# Shaping a nanobody against PTS sugar transporter subunit IIB

The starting design is a 113-residue nanobody set against a helix and neighbouring loops of PTS sugar transporter subunit IIB from Oscillospiraceae. Every structure and binding effect described here is computed, not measured.

Target sequence: MDITSKKFNILACCAAGNGCCQLVSLKVKRVFTKLGLKCNVEANTVSVGKAIGQKYDVVYCSVSLEPQFADAKRKGAHVIPLKNIMSEAEIEEKTRAYLDELSKA

Starting nanobody: DVQLVESGGGLVQPGGSLRLSCAASESLAYIDLIAWYRQGPGEQRELVAVIDIDGDTVYADSVKGRFTISRDNAKNMVYLLMSNLRPEDTAVYYCNRDEAGPWGQGTQVTVSS

The two are predicted to dock like this:
């Protein structure tokens, strides 16, 4: 798949804290910009994300919250769990892995 | 278990400036993020600015270009520099790690026209 012209719709889900979600959104945007890709990042609660995550190209969440996305995954959501949600390095690593798989499909 | 104490509030005219301080009881080197929030009369508490351990910052749209969050690890302080203040910025300002744990008493900022 040619991903260079695609605008990615991204959901960042944290627990109840708004500060974490905003920082994750910033870091995801920087990763996509570094990779030369376009994106739109929305931050929302886990409650919302588990219900509508399949409407996005990718959902980022902490590994502790990943089980709550089981239904969204069955509906087609792609979830990238992060061990340290504040780690831009981990976000980049796992984003590259996702994009590599997407390019091969 | 980290204590955060707000100070620096006061009465200021529209267009004025204030610097708020958030003193941490533990080293900032081990705190993932600290954020400033505010709550105006009859309003819900809202996020104003956040800074993480790496120095990355995010601001609410209503304060972008006017407020600057910063940290000084040597003094164990997080600051909120507020410039070009408006009456709508009138609120009690709080610092907190991530909306978890107890909220402090906050520091009152009043912008009076």

Numbering runs sequentially along each chain, without an antibody scheme. The binder's Leu33, Leu47, Val50 and Val58 cover the target's helical stretch from Asn18 to Leu26. Binder Asp52 forms a salt bridge with target Lys27, binder Asp56 pairs with Lys27 and Arg30, and binder Asp98 rests on target Gly17.

Each candidate makes one swap in the parent sequence, the best design so far, and is compared with it.

## L33F

What happens when CDR1's Leu33 becomes phenylalanine?

Prediction: The candidate comes out far ahead and becomes the parent sequence. Leucine touches target Cys20 and Leu23; the ring also reaches Ala16 and Met86, probably filling this nonpolar patch more completely. Binder Asp98 leaves target Gly17, but binder Tyr37 gains a hydrogen bond to the backbone of target Gly19, and binder Glu99 settles against target Ala16 with a backbone hydrogen bond.

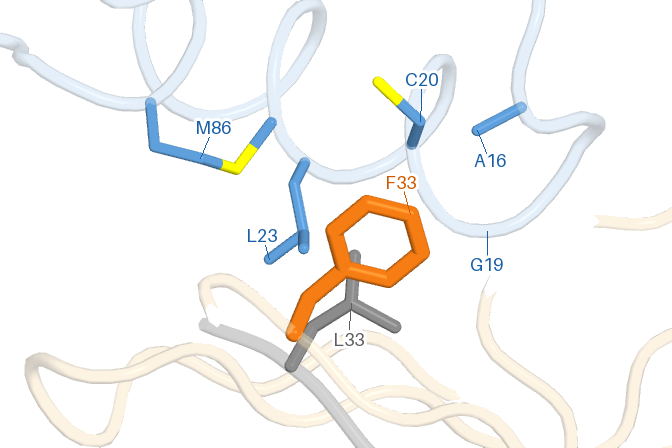
L33F, with the old side chain gray, the new one orange, and target Ala16, Gly19, Cys20, Leu23 and Met86 blue. Only one of the repeated predictions is pictured each time, with dashes for its possible hydrogen bonds; the discussion ignores those that don't recur across predictions.

## D32N

How does neutral asparagine fare in place of CDR1's Asp32?

Prediction: It ranks far worse, with no reliable placement on the target. Asp32 only grazes target Met86, so its contacts do not explain the loss.

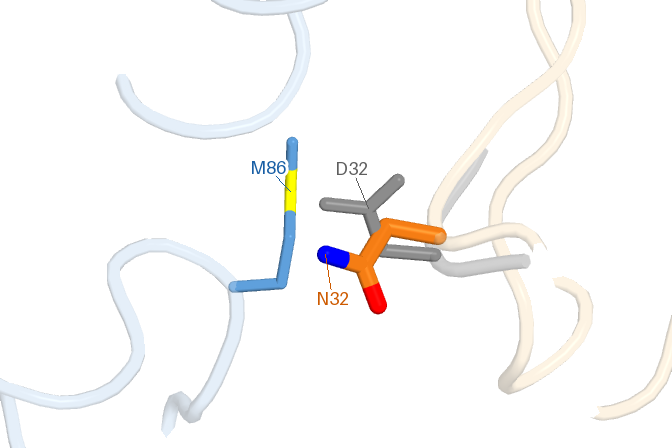
D32N beside target Met86.

## D56E

What does lengthening CDR2's Asp56 to glutamate do?

Prediction: The candidate falls far behind, and its docking is uncertain. Aspartate lies against target Leu26 and pairs with Lys27 and Arg30, close to the like-charged Glu88. Glutamate keeps the charge, so precise reach may matter too.

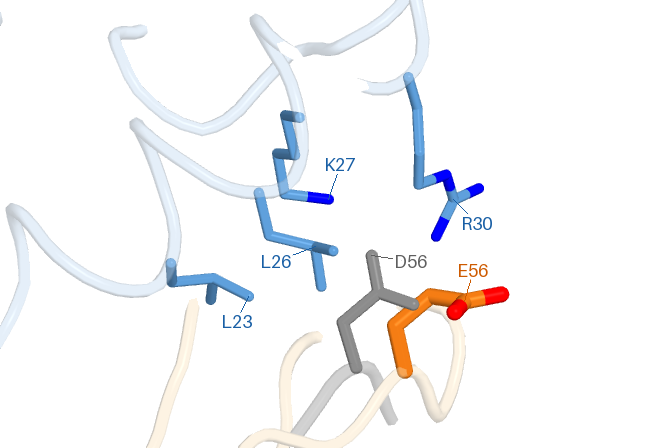
D56E with target Leu23, Leu26, Lys27 and Arg30.

## R97Y

How does tyrosine compare with CDR3's Arg97?

Prediction: Tyrosine ranks far worse and yields no dependable complex. Arginine merely brushes target Ala16, too little contact to account for the result.

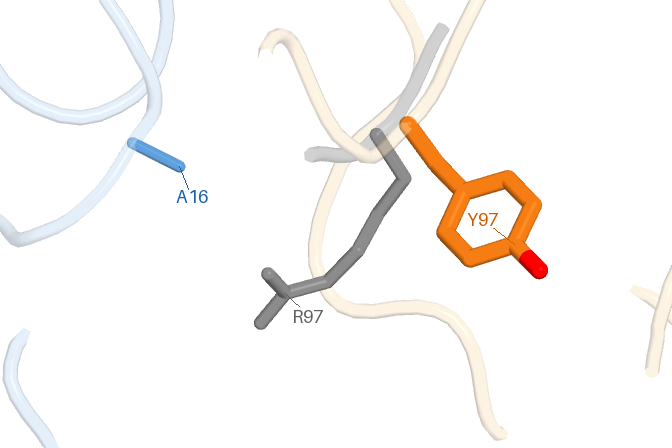
R97Y beside target Ala16.

## V58A

What follows from trimming CDR2's Val58 to alanine?

Prediction: This swap lands far behind, without a settled binding position. Valine's branches rest on target Gln22, Leu23 and Leu26, a surface that a lone methyl group probably cannot cover.

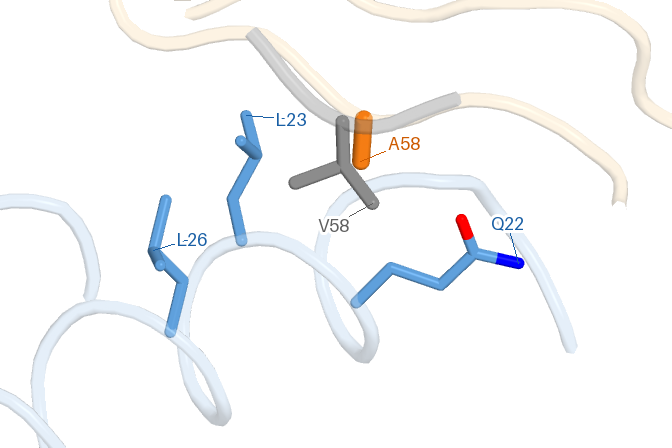
V58A with target Gln22, Leu23 and Leu26.

## F33I

What if the binder's Phe33 becomes isoleucine?

Prediction: The ranking is far worse. Isoleucine keeps target Cys20, Leu23 and Met86 but misses Ala16. Binder Tyr37 loses its bond to Gly19, and binder Glu99 its hold on Ala16. Binder Asp98 picks up target Ala16 and Gly17, and binder Asp56 packs against Lys27, apparently without making up for the ring.

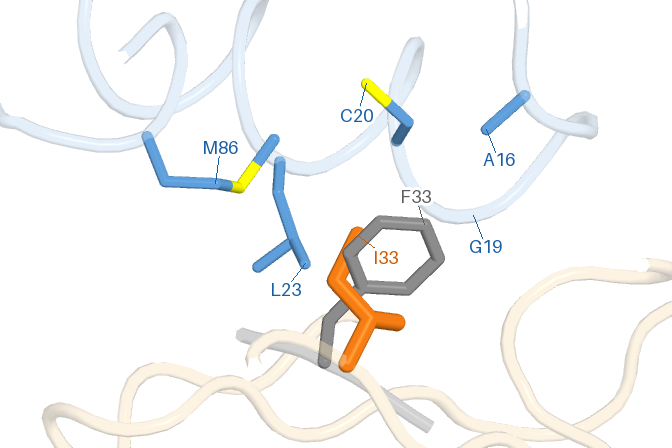
F33I with target Ala16, Gly19, Cys20, Leu23 and Met86.

## E99D

What does shortening CDR3's Glu99 to aspartate do?

Prediction: Aspartate comes out far behind. Glutamate lies along target Ala16 and Gly17 and hydrogen-bonds to the backbones of Ala16 and Asn18. Aspartate retains only the Gly17 contact, and binder Tyr37 loses its bond to Gly19. The shorter acid seems unable to reach its backbone partner.

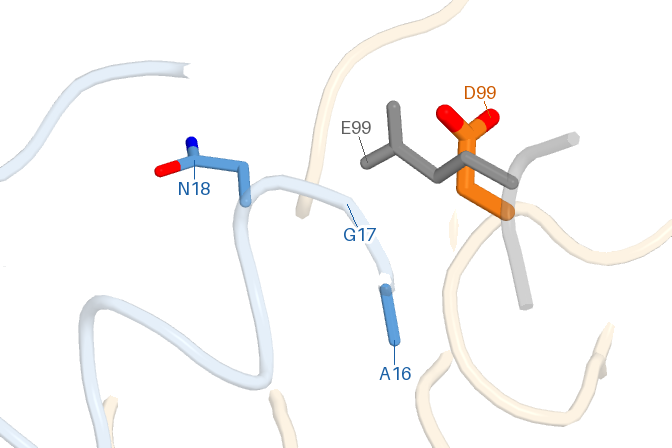
E99D with target Ala16, Gly17 and Asn18.

## V58L

How does the larger leucine fare at the binder's Val58?

Prediction: It ranks far worse, and no trustworthy arrangement emerges. With alanine also behind, the spot over target Gln22, Leu23 and Leu26 appears to select for shape as well as hydrophobicity.

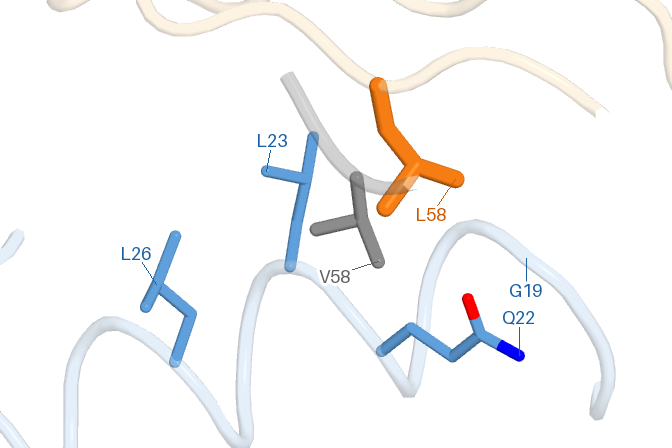
V58L with target Gly19, Gln22, Leu23 and Leu26.

## R97I

What happens with isoleucine in place of the binder's Arg97?

Prediction: The candidate ends up far behind. Both side chains only skim target Ala16, although binder Glu99 now stops packing against that residue. Arginine may help position CDR3, but the contacts leave the size of the drop unexplained.

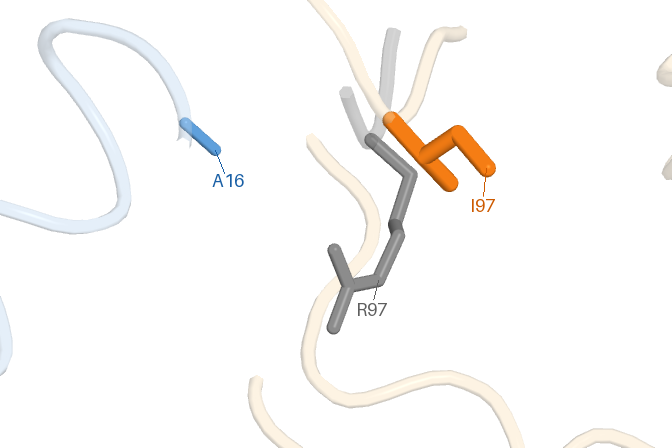
R97I beside target Ala16.

## D52P

What does proline do at CDR2's Asp52?

Prediction: It ranks far worse, and the nanobody sits differently. Aspartate touches target Leu23 and pairs with Lys27, whereas proline touches Leu26. Both the lost salt bridge and proline's constrained backbone could contribute.

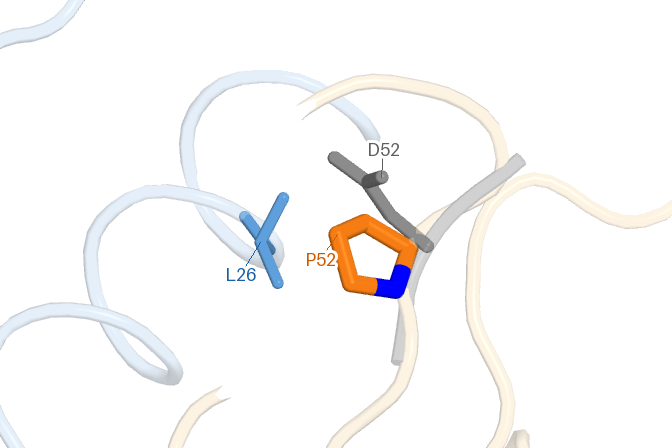
D52P with target Leu26, the old binder laid onto the new pose.

## V58P

And how does proline fare at the binder's Val58?

Prediction: It falls far behind, leaving the binding geometry unresolved. Proline is near valine's size, but its ring removes a backbone hydrogen-bond donor and may distort the segment facing target Gln22, Leu23 and Leu26.

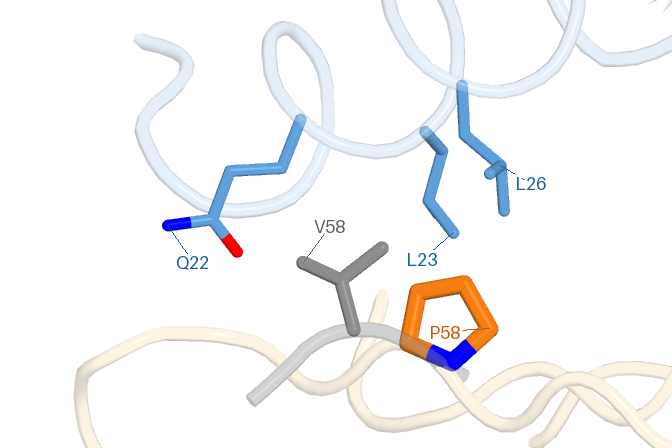
V58P with target Gln22, Leu23 and Leu26.

## V50W

What comes of enlarging CDR2's Val50 to tryptophan?

Prediction: Tryptophan ranks far worse, with no convincing docked structure. Valine sits against target Gly19 and Leu23. Glycine lets the helix approach closely, which probably leaves too little room for a double ring.

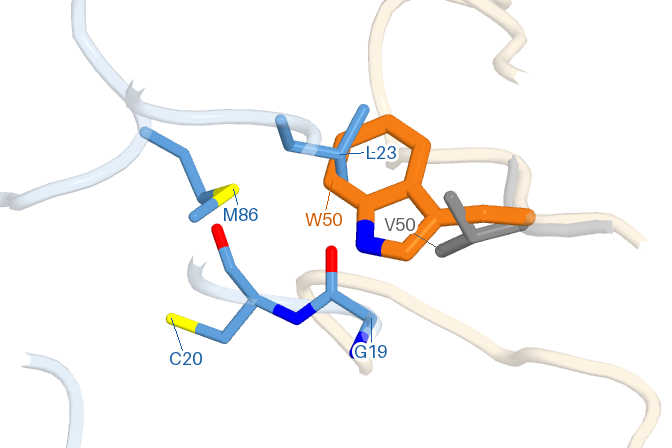
V50W with target Gly19, Cys20, Leu23 and Met86, the variant laid onto the earlier design's pose.

## E99Q

What if the binder's Glu99 becomes its neutral counterpart, glutamine?

Prediction: The candidate comes out far behind and cannot be placed reliably. Glutamine has the length to lie along target Ala16 and Gly17, so charge may count too. Backbone NH groups at the start of a helix, where target Asn18 lies, often favor a carboxylate.

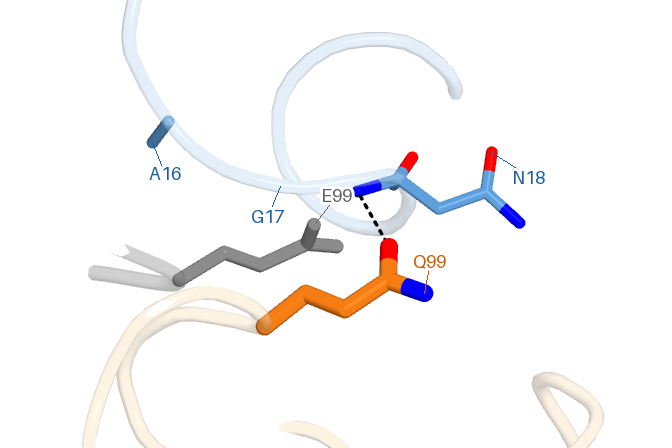
E99Q with target Ala16, Gly17 and Asn18.

## D56T

How does threonine compare with the binder's Asp56?

Prediction: It ranks far worse, and its position on the target is unclear. Threonine cannot form salt bridges with target Lys27 and Arg30. Together with D56E, this suggests a need for both negative charge and short reach.

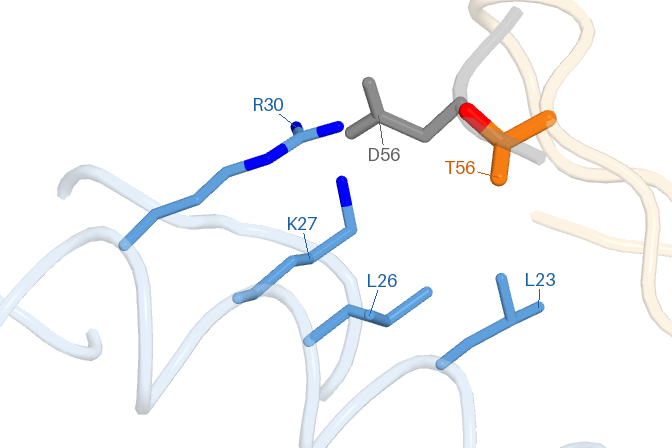
D56T with target Leu23, Leu26, Lys27 and Arg30.

## F33S

What happens when the binder's Phe33 becomes serine?

Prediction: Serine finishes far behind, with no well-defined complex. A small polar side chain would probably leave a gap where the ring covers target Ala16, Cys20, Leu23 and Met86.

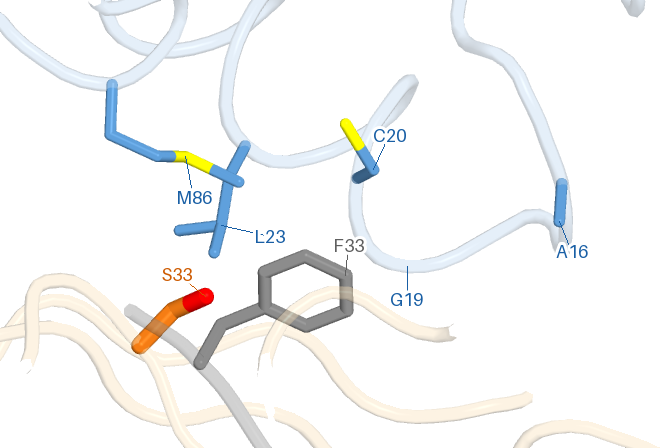
F33S with target Ala16, Gly19, Cys20, Leu23 and Met86.

## D54Y

What does tyrosine do in place of CDR2's Asp54?

Prediction: The candidate ranks better and becomes the parent sequence, carrying Phe33 with it. Aspartate hardly meets target Lys27, while tyrosine hydrogen-bonds to Asn84 and lies against Met86. Binder Asp52 also regains a Met86 contact present at the start. A ring with a polar tip seems well matched to this mixed polar and nonpolar loop.

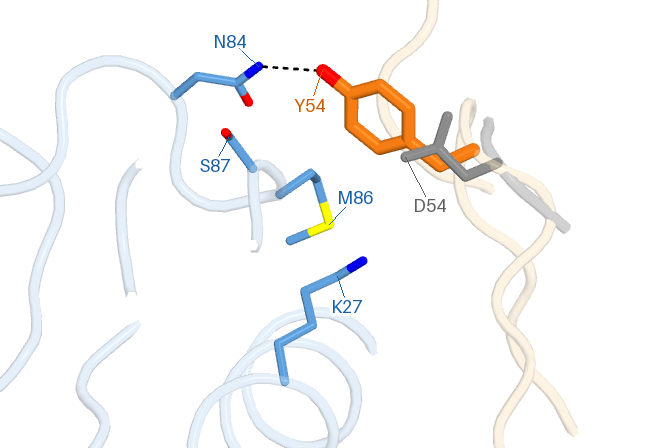
D54Y with target Lys27, Asn84, Met86 and Ser87.

## R97F

How does phenylalanine fare at the binder's Arg97?

Prediction: It comes out behind. Like arginine, it has only a glancing contact with target Ala16, and binder Phe33 loses its packing against Met86. The effect may be indirect, through the seating of neighbouring side chains.

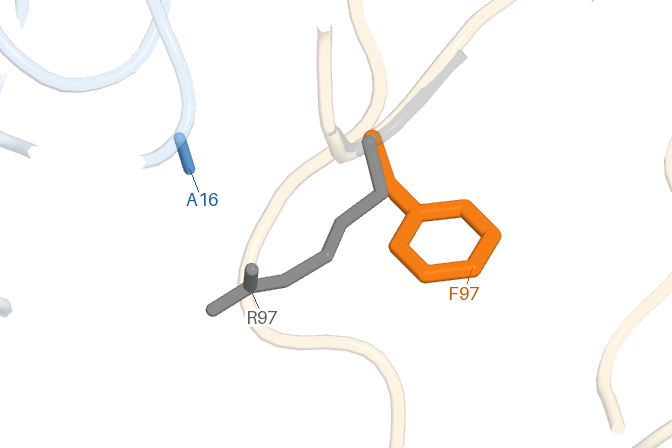
R97F beside target Ala16.

## E99L

What follows when the binder's Glu99 becomes leucine?

Prediction: Leucine ranks far worse. It keeps target Gly17 but loses the Ala16 packing and the hydrogen bonds to Ala16 and Asn18, while binder Phe33 slips off Met86. Nonpolar bulk appears to be a poor substitute for a hydrogen-bond acceptor here.

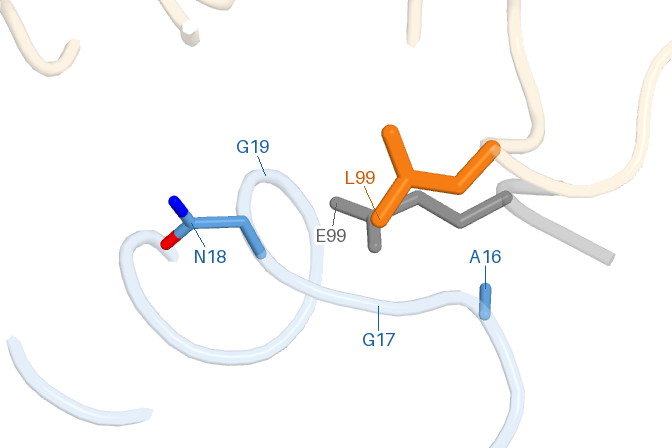
E99L with target Ala16, Gly17, Asn18 and Gly19.

## The resulting design

The best design carries L33F/D54Y. It comes out far ahead of the start in the prediction, and its interface is modelled with confidence.

Final nanobody: DVQLVESGGGLVQPGGSLRLSCAASESLAYIDFIAWYRQGPGEQRELVAVIDIYGDTVYADSVKGRFTISRDNAKNMVYLLMSNLRPEDTAVYYCNRDEAGPWGQGTQVTVSS

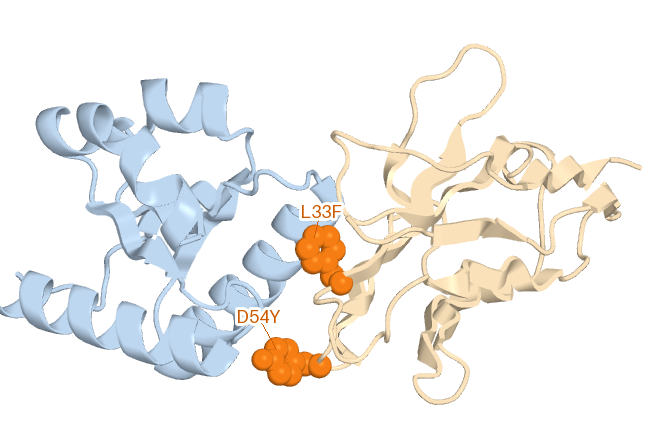
The whole final complex, with the target pale blue, the binder pale orange and the side chains that differ from the start as orange spheres.

## What this target wants from a binder

The predictions favor an aromatic ring at binder position 33, spanning target Ala16, Cys20, Leu23 and Met86; leucine, isoleucine and serine all rank below phenylalanine. At binder position 54 they favor tyrosine, which engages target Asn84 and Met86.

Along the target helix, they favor compact valines at binder positions 50 and 58, with Asp52 and Asp56 facing the target's positive Lys27 and, for Asp56, Arg30. Near target Ala16 to Asn18, binder Glu99 seems to supply the needed combination of length and charge. Binder Tyr37 and Leu47 also meet the start of the helix, though neither is varied.

The predictions argue against tryptophan at binder position 50, proline at 52 or 58, resizing Val58, and changing the length or charge of Asp56 or Glu99. They also favor keeping binder Asp32 and Arg97: both have little contact with the target, yet every replacement tried ranks worse.